Target, an HTH hxlR-type domain-containing protein from Pseudomonadota: MDETSTHLYVPIPPEAREVCLGPDGSVAHVTRVIRMIHGRWKLPILFRLYADPSMRTLQLKRDLPGISQKMLTQHLRELAEDGLVDRVDFCEKPLRVQYQLSEMGRQLLPVLIAARSFSIHHPA

Starting minibinder: GRKRLIMKILELYMDASEKKFDALEELYEKNEKNGDEDIVDIIDYLYDYVDDHYEPYQELYEEVERQ

In silico complex, binder last:
């Protein structure tokens, strides 16, 4: 992986290559999306929050069998940092915090549904 | 080293919180089935409270780990 493959490149025509492989090209944008949903529990969390518009932490954990609190807290923080999930603090006493999909997170769902469609049409 | 000691201290705090999470989840399941809505609300509050304090420790742990 040296002089001709020091970097990973998609074999496409030169004029399309610059658009596709550049820092604002299709590869960079799709890679960003994949990184936003990377991790064992991010997709399950996103789909659970899509199914229920607002969830407290314990309710969410109970609906994700096998997840540790460590993984749940970590994934929720990462999803919130990426702008896919909102952590809503109602500023109440006692404390009330709920999670929901952000507007961006809701717009990601059609992309995930398309990925599902691809998988159904190309079974392993 | 200093990094390893700090991580061990944070792990101790996180482990204590995880025991609280486990206990609260067990109590939730028992009282949810009994229809005790006031108790369930208190458990939800306590769970949120424990997690609100847990999250900064986890974040600091990850930051120290990256160093």
């Amino acid at each position: 992986m040296d002089e001709t493959s020091t970097h990973l490149y998609v074999p496409i025509p030169p004029e399309a290559r610059e658009v596709c492989l550049g820092p604002d090209g299709s590869v960079a944008h799709v890679t960003r999306v994949i990184r936003m949903i990377h991790g064992r529990w991010k997709l399950p969390i996103l789909f659970r929050l899509y199914a229920d518009p607002s969830m407290r932490t314990l309710q969410l954990k109970r609906d994700l069998p096998g997840i540790s609190q460590k993984m749940l807290t970590q994934h929720l923080r990462e999803l919130a940092e990426d702008g896919l999930v909102d952590r809503v603090d109602f500023c109440e006493k006692p404390l009330r915090v709920q999670y929901q999909l952000s507007e961006m997170g809701r717009q990601l769902l059609p992309v995930l549904i398309a990925a599902r469609s691809f998988s159904i049409h190309h079974p392993a | 080293g200093r990094k390893r000691l700090i991580m061990k201290i944070l792990e101790l705090y996180m482990d204590a919180s995880e025991k609280k999470f486990d206990a609260l989840e067990e109590l939730y399941e028992k009282n949810e089935k009994n229809g005790d809505e006031d108790i369930v609300d208190i458990i939800d509050y306590l769970y949120d409270y424990v997690d609100d304090h847990y999250e900064p420790y986890q974040e600091l742990y990850e930051e120290v780990e990256r160093q």

Every structure and effect on binding described here is a computational prediction, not a measurement.

## Design 1: position 47

With tryptophan in place of Tyr47, on the binder's second helix, predicted affinity goes down. Neither version docks convincingly, so no contacts explain the drop. The starting sequence remains the incumbent, the best design so far.

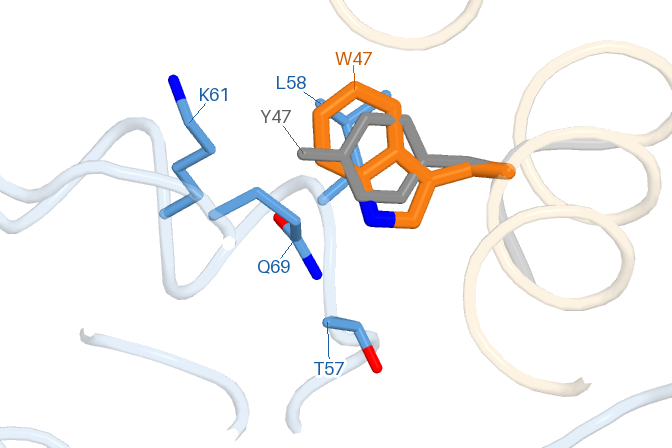
Tryptophan (orange) in place of Tyr47 (gray), with target Thr57, Leu58, Lys61 and Gln69 (blue). Here and below, any dashes link polar atoms that lie close in one sampled model; the text follows the consensus of the predictions, so the two can differ.

## Design 2: position 43

The variant with glutamine in place of Ile43, also on the second helix, is modelled as a weaker binder. A hydrophobic side chain becomes polar, but both placements are too uncertain to interpret.

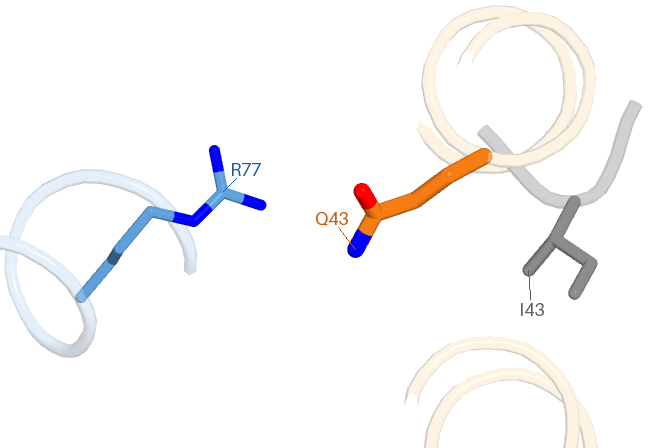
Glutamine in place of Ile43, with target Arg77 and the old binder superposed on the new pose.

## Design 3: position 58

Histidine in place of Gln58, farther along that helix, is predicted to hinder binding. The binder still has no reliable position on the target, leaving the cause open.

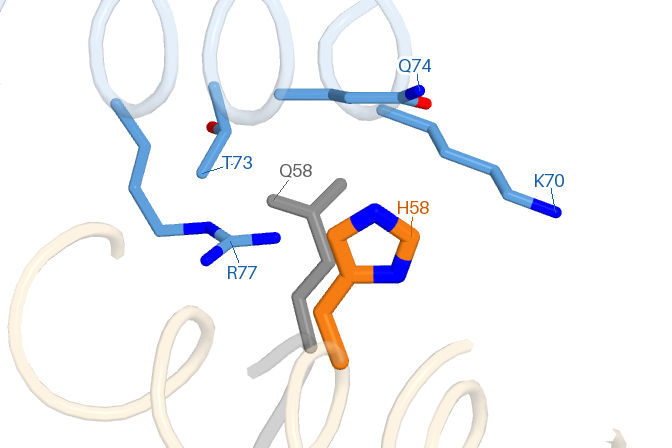
Histidine in place of Gln58, with target Lys70, Thr73, Gln74 and Arg77.

## Design 4: position 47

Predicted affinity falls with leucine in place of Tyr47. Leucine keeps hydrophobic character without the ring or hydroxyl, but docking stays too uncertain to show what matters.

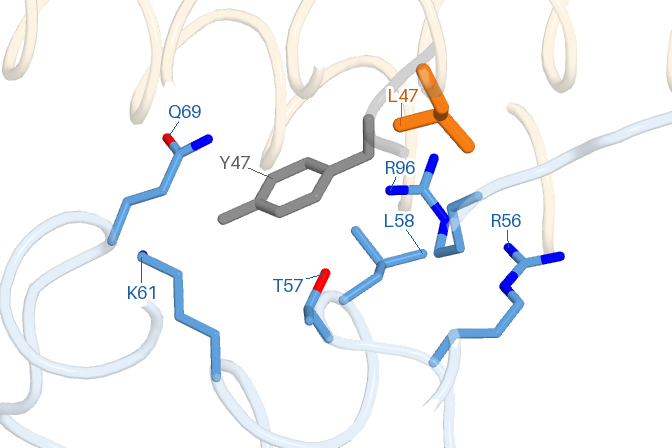
Leucine in place of Tyr47, with target Arg56, Thr57, Leu58, Lys61, Gln69 and Arg96.

## Design 5: position 29

Modelled with methionine in place of Glu29, the binder appears weaker. This removes a negative charge from the first helix, with no dependable interface to explain the result.

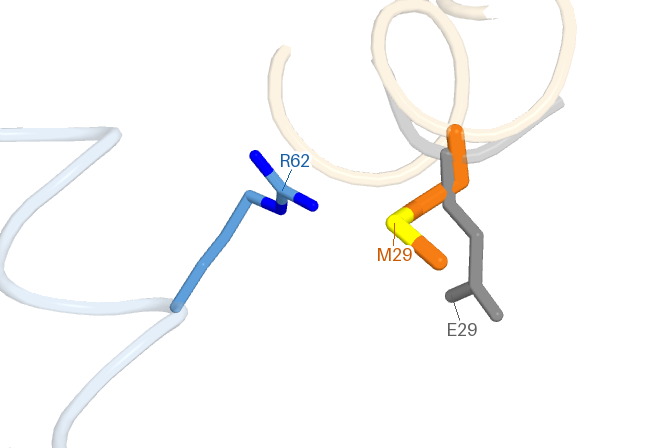
Methionine in place of Glu29, with target Arg62.

## Design 6: position 47

Histidine in place of Tyr47 is predicted to be detrimental. This smaller, polar ring also leaves the docking unresolved, and the incumbent keeps its tyrosine.

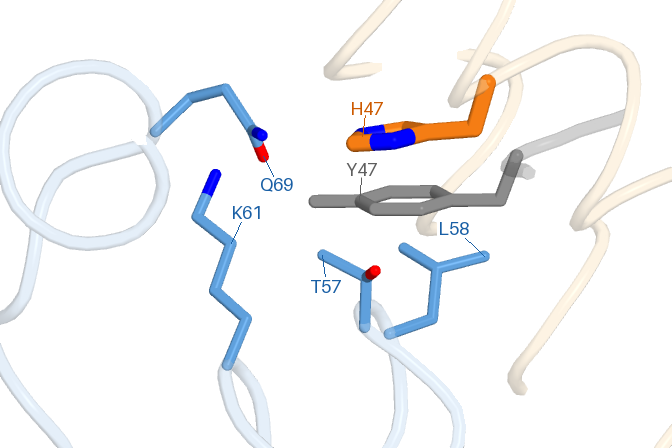
Histidine in place of Tyr47, with target Thr57, Leu58, Lys61 and Gln69.

## Design 7: positions 32, 45, 59 and 62

With valine in place of Glu32, phenylalanine in place of Tyr45, proline in place of Glu59 and threonine in place of Glu62, predicted affinity declines. Proline can disrupt a helix, but without a trustworthy complex or separate mutations, the cause is unknown.

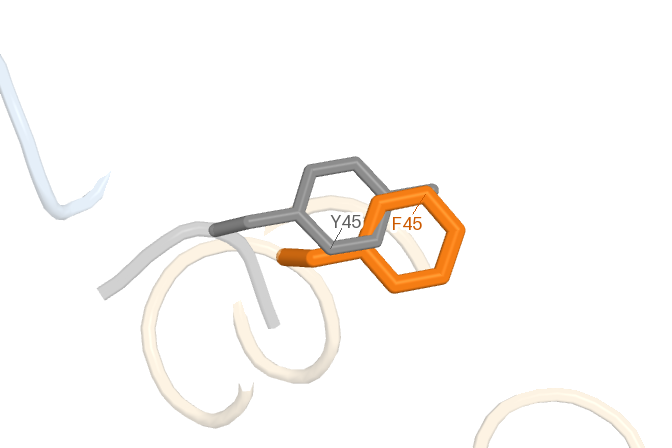
Phenylalanine in place of Tyr45, with the old binder superposed on the new pose and no target residue near enough to draw.

## Design 8: position 41

The variant with glutamate in place of Asp41 is modelled as a stronger binder and becomes the incumbent. The complex now has an interpretable pose. Yet the longer side chain, early in the second helix, makes no consistent contact with the target, so contacts do not explain the gain.

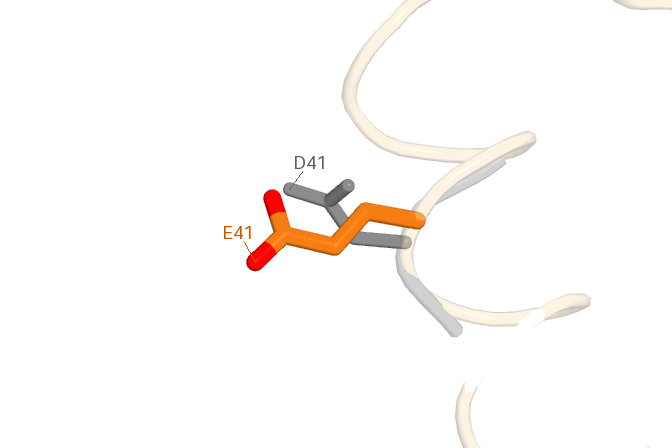
Glutamate in place of Asp41, with no target residue near enough to draw.

## Design 9: position 48

Tyrosine in place of Asp48 is predicted to be highly detrimental. In the incumbent, this second-helix aspartate forms a salt bridge with target Arg56, hydrogen-bonds to target Thr57 and the Val97 backbone, and rests against target Leu95. The variant no longer docks reliably, probably because a bulky, neutral ring cannot replace a compact carboxylate in that network.

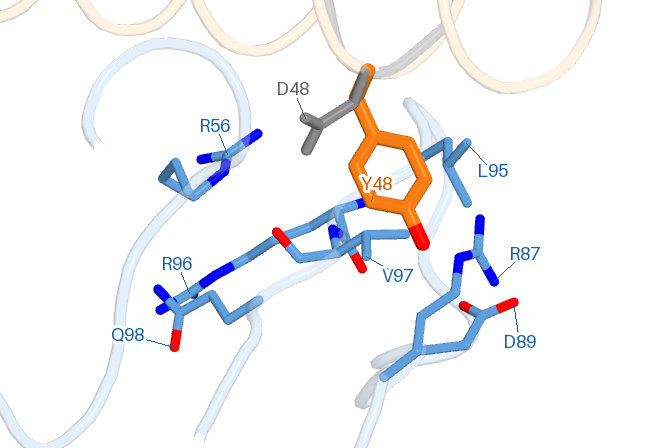
Tyrosine in place of Asp48, superposed on the earlier pose, with target Arg56, Arg87, Leu95, Arg96 and Val97.

## Design 10: positions 21, 29, 51 and 52

Predicted affinity drops sharply with leucine in place of Phe21, glycine in place of Glu29, phenylalanine in place of Asp51 and histidine in place of Asp52. In the incumbent, Phe21 lies against target Gln69, and Glu29 grazes target Arg62. Asp51 hydrogen-bonds to target Gln69 and Thr73, while Asp52 pairs with target Arg87. The variant's placement becomes uncertain. Losing those polar partners may contribute, though no mutation is isolated.

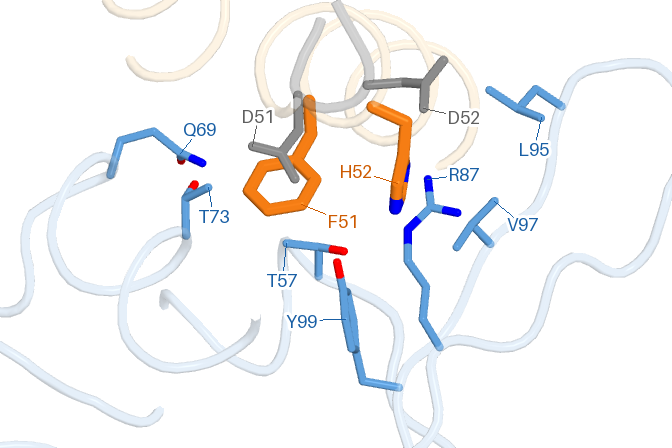
Phenylalanine in place of Asp51 and histidine in place of Asp52, with target Thr57, Gln69, Thr73, Arg87, Leu95, Val97 and Tyr99.

## Design 11: positions 24, 47, 49 and 55

With valine in place of Leu24, phenylalanine in place of Tyr47, serine in place of Tyr49 and aspartate in place of Glu55, the modelled binder is much weaker. Its pose is again unreliable.

The incumbent's Leu24 and Tyr49 only brush the target. Its Tyr47, however, sits against target Thr57, Leu58 and Gln69, hydrogen-bonding to the last, and its Glu55 forms a salt bridge with target Arg77. Removing the hydroxyl and shortening the acid are plausible, unseparated causes.

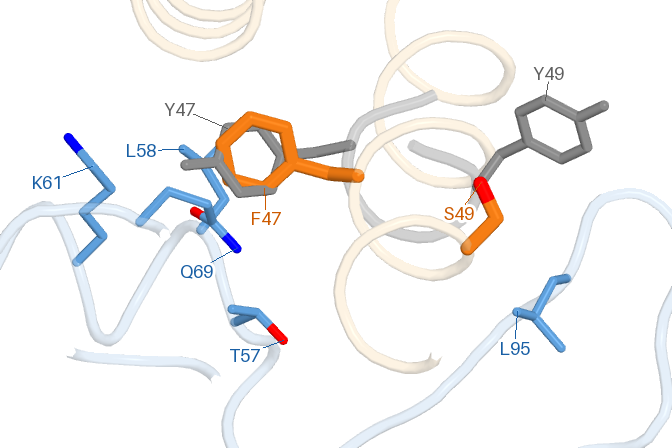
Phenylalanine in place of Tyr47 and serine in place of Tyr49, with target Thr57, Leu58, Lys61, Gln69 and Leu95.

## Design 12: positions 45, 51, 58 and 59

Together, serine in place of Tyr45, asparagine in place of Asp51, phenylalanine in place of Gln58 and aspartate in place of Glu59 are predicted to benefit binding. All four enter the incumbent.

Tyr45 lay along the target's Pro94 to Arg96 loop, whereas serine touches Pro94 and hydrogen-bonds to the Leu95 backbone. Asn51 keeps the hydrogen bond to target Gln69 but loses the one to Thr73. Phe58 gives up glutamine's hydrogen bonds and lays its ring against target Lys70, Thr73 and Gln74.

Glu59 sat near the like-charged target Glu81, while the shorter Asp59 avoids that pairing and forms a salt bridge with target Arg77. Elsewhere, binder Glu41 now pairs with target Arg56. Better charge matching may help, but the credit belongs to the group.

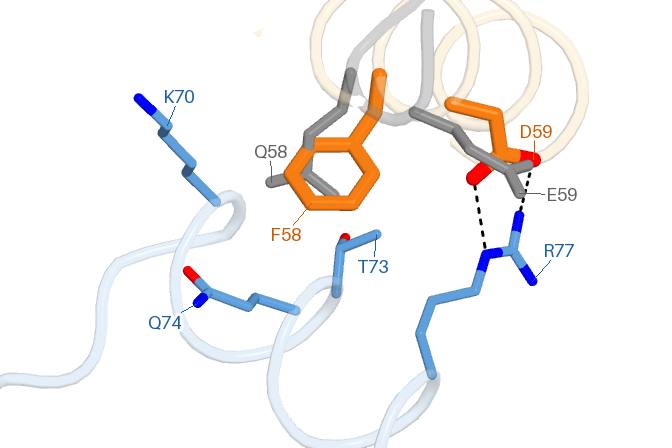
Phenylalanine in place of Gln58 and aspartate in place of Glu59, with target Lys70, Thr73, Gln74 and Arg77.

## Design 13: position 21

Predicted affinity falls steeply with aspartate in place of Phe21. The first-helix ring rested on target Gln69, whereas aspartate only skims Gln69 and Lys61. Binder Tyr47 also loses its hold on Gln69. This suggests that the large ring supports a cluster of contacts around that target residue, which a small acid cannot maintain.

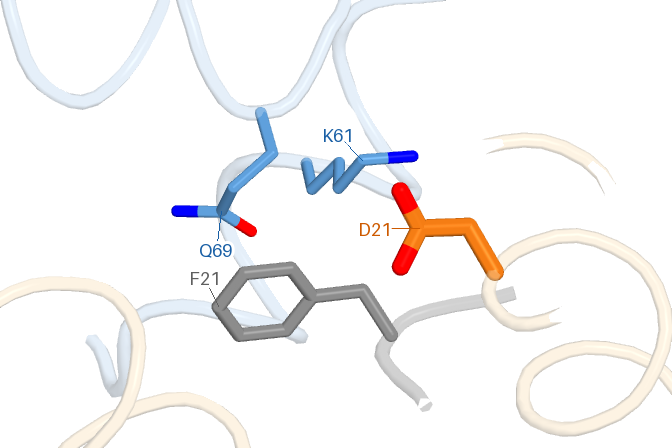
Aspartate in place of Phe21, with target Lys61 and Gln69.

## Design 14: position 51

The variant with glutamate in place of Asn51 appears weaker in the modelled complex. The longer side chain trades its hydrogen bond to target Gln69 for bonds to target Thr57 and Tyr99, while binder Tyr49 loses contacts with the target's loop. Both aspartate and asparagine bonded to Gln69, so a short polar side chain seems to fit best.

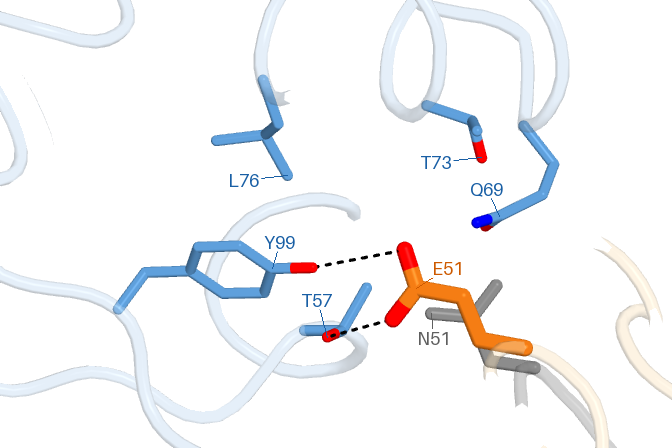
Glutamate in place of Asn51, with target Thr57, Gln69, Thr73, Leu76 and Tyr99.

## Design 15: position 25

Leucine in place of Glu25 is predicted to be highly beneficial, giving a new incumbent. The first-helix glutamate touched target Leu58 and formed a salt bridge with target Lys61. Leucine instead nestles against target Lys61 and Arg62, while binder Asp22 takes over the salt bridge and binder Glu18 reaches target Ser68.

Lysine and arginine have long hydrocarbon stems. Covering these with leucine while a neighbour pairs with the charge plausibly explains the gain.

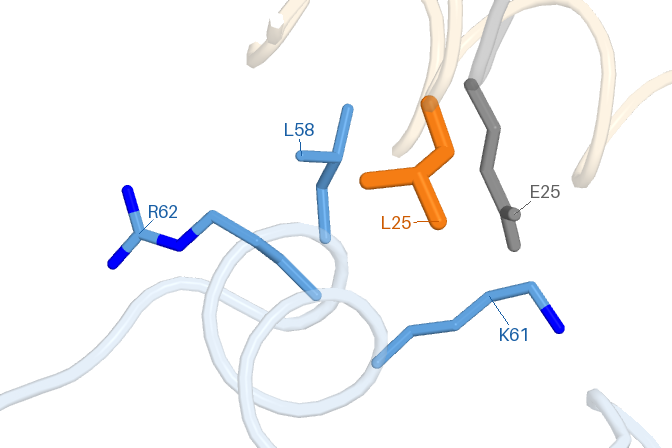
Leucine in place of Glu25, with target Leu58, Lys61 and Arg62.

## Design 16: position 22

With alanine in place of Asp22, predicted affinity goes down. The salt bridge to target Lys61 disappears, and alanine makes no lasting contact of its own. This supports the idea that Lys61 benefits from an acidic partner beside the leucine.

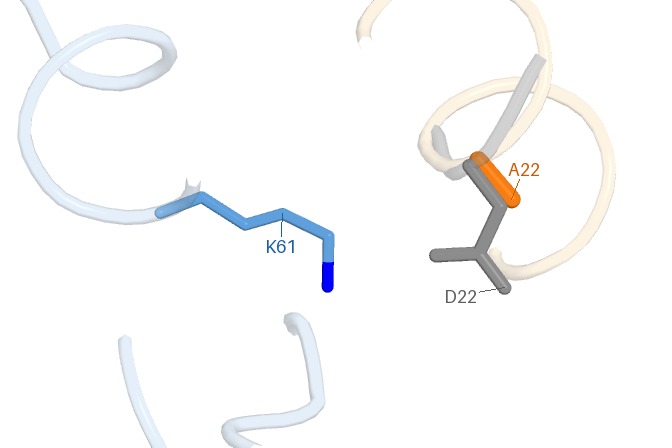
Alanine in place of Asp22, with target Lys61.

## Design 17: positions 48, 52, 58 and 59

The variant with histidine in place of Asp48, glutamate in place of Asp52, asparagine in place of Phe58 and leucine in place of Asp59 is modelled as far weaker. His48 keeps the hydrogen bond to the target's Val97 backbone but loses the salt bridge to Arg56. Leu59 touches target Arg77 without pairing with its charge, and Asn58 scarcely meets the helix that phenylalanine covered. Glu52 gains a salt bridge to target Arg87, apparently too little to offset the combined losses.

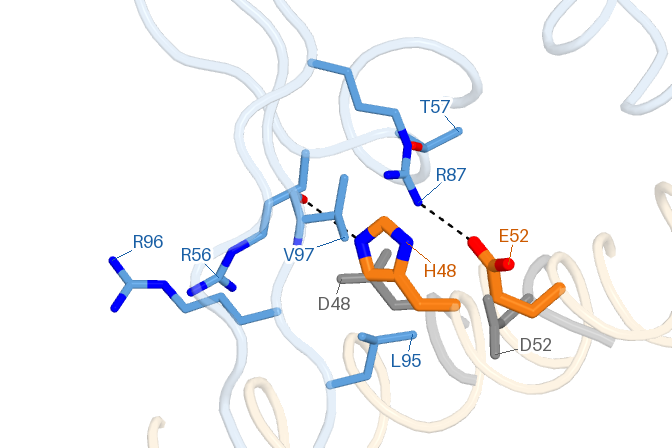
Histidine in place of Asp48 and glutamate in place of Asp52, with target Arg56, Thr57, Arg87, Leu95, Arg96 and Val97.

## Design 18: position 47

Threonine in place of Tyr47 is predicted to impair binding. Tyrosine spans target Thr57, Leu58, Lys61 and Gln69 and hydrogen-bonds to Gln69, while threonine reaches only Leu58. Since tryptophan, leucine and histidine also fared worse, the site probably favors tyrosine's particular combination of shape, reach and hydroxyl.

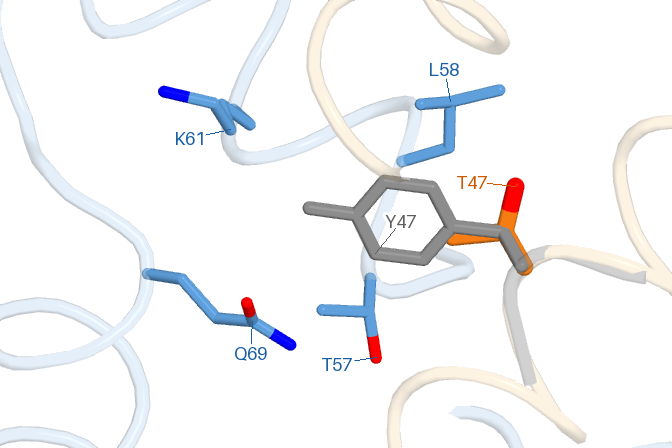
Threonine in place of Tyr47, with target Thr57, Leu58, Lys61 and Gln69.

## Design 19: positions 25, 29, 54 and 55

Predicted affinity drops greatly with tryptophan in place of Leu25, lysine in place of Glu29, serine in place of Tyr54 and glutamine in place of Glu55. Trp25 touches target Arg62 but no longer Lys61, and Lys29 loses glutamate's contact with Arg62, perhaps through charge repulsion. Ser54 replaces a ring contact on target Gln69 with a hydrogen bond, and Gln55 cannot keep the salt bridge to target Arg77. Their individual contributions are unresolved.

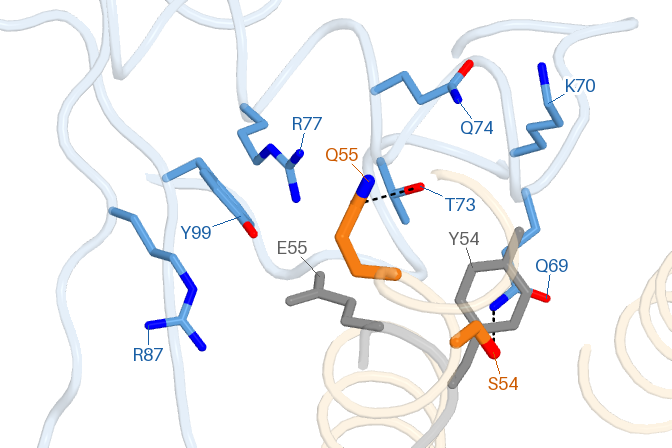
Glutamine in place of Glu55 and serine in place of Tyr54, with target Gln69, Lys70, Thr73, Gln74, Arg77, Arg87 and Tyr99.

## The resulting binder

The best overall is design 15: GRKRLIMKILELYMDASEKKFDALLELYEKNEKNGDEDIVEIIDSLYDYVNDHYEPYFDLYEEVERQ

It carries Leu25, Glu41, Ser45, Asn51, Phe58 and Asp59. Its modelled interface is confident, and it is predicted to bind far better than the starting sequence.

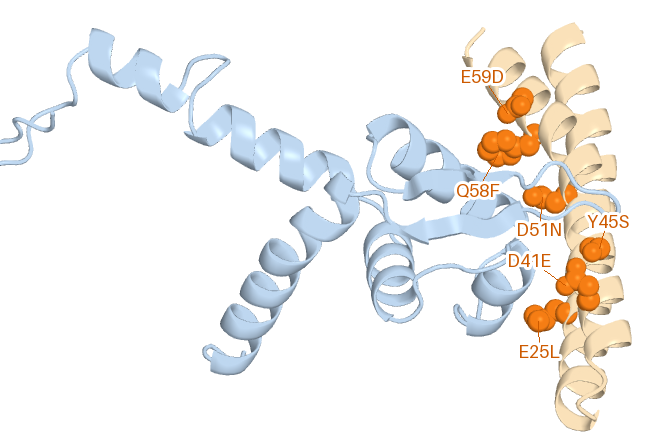
The final complex, with the target pale blue, the binder pale orange and the changed side chains as orange spheres.

## What the target wants

The predictions favor acids facing the target's basic residues. Binder Asp22 pairs with Lys61, Glu32 with Arg62, Glu41 and Asp48 with Arg56, and Glu55 and Asp59 with Arg77. Single mutations support keeping Asp22 and Asp48, while the evidence for the other pairs is less direct.

Among these charges, the models favor well-fitted nonpolar surfaces: binder Leu25 against target Lys61 and Arg62, and binder Phe21 and Tyr47 around target Gln69, which also takes a hydrogen bond from the short, polar Asn51. Binder Phe58 and Ser45 suit the target's helix and loop respectively, though they succeed only as part of a group.

On the binder, the predictions argue against replacing Tyr47, putting an acid at 21 or 25, removing the acid at 22, adding a bulky ring at 48, or lengthening 51 to glutamate.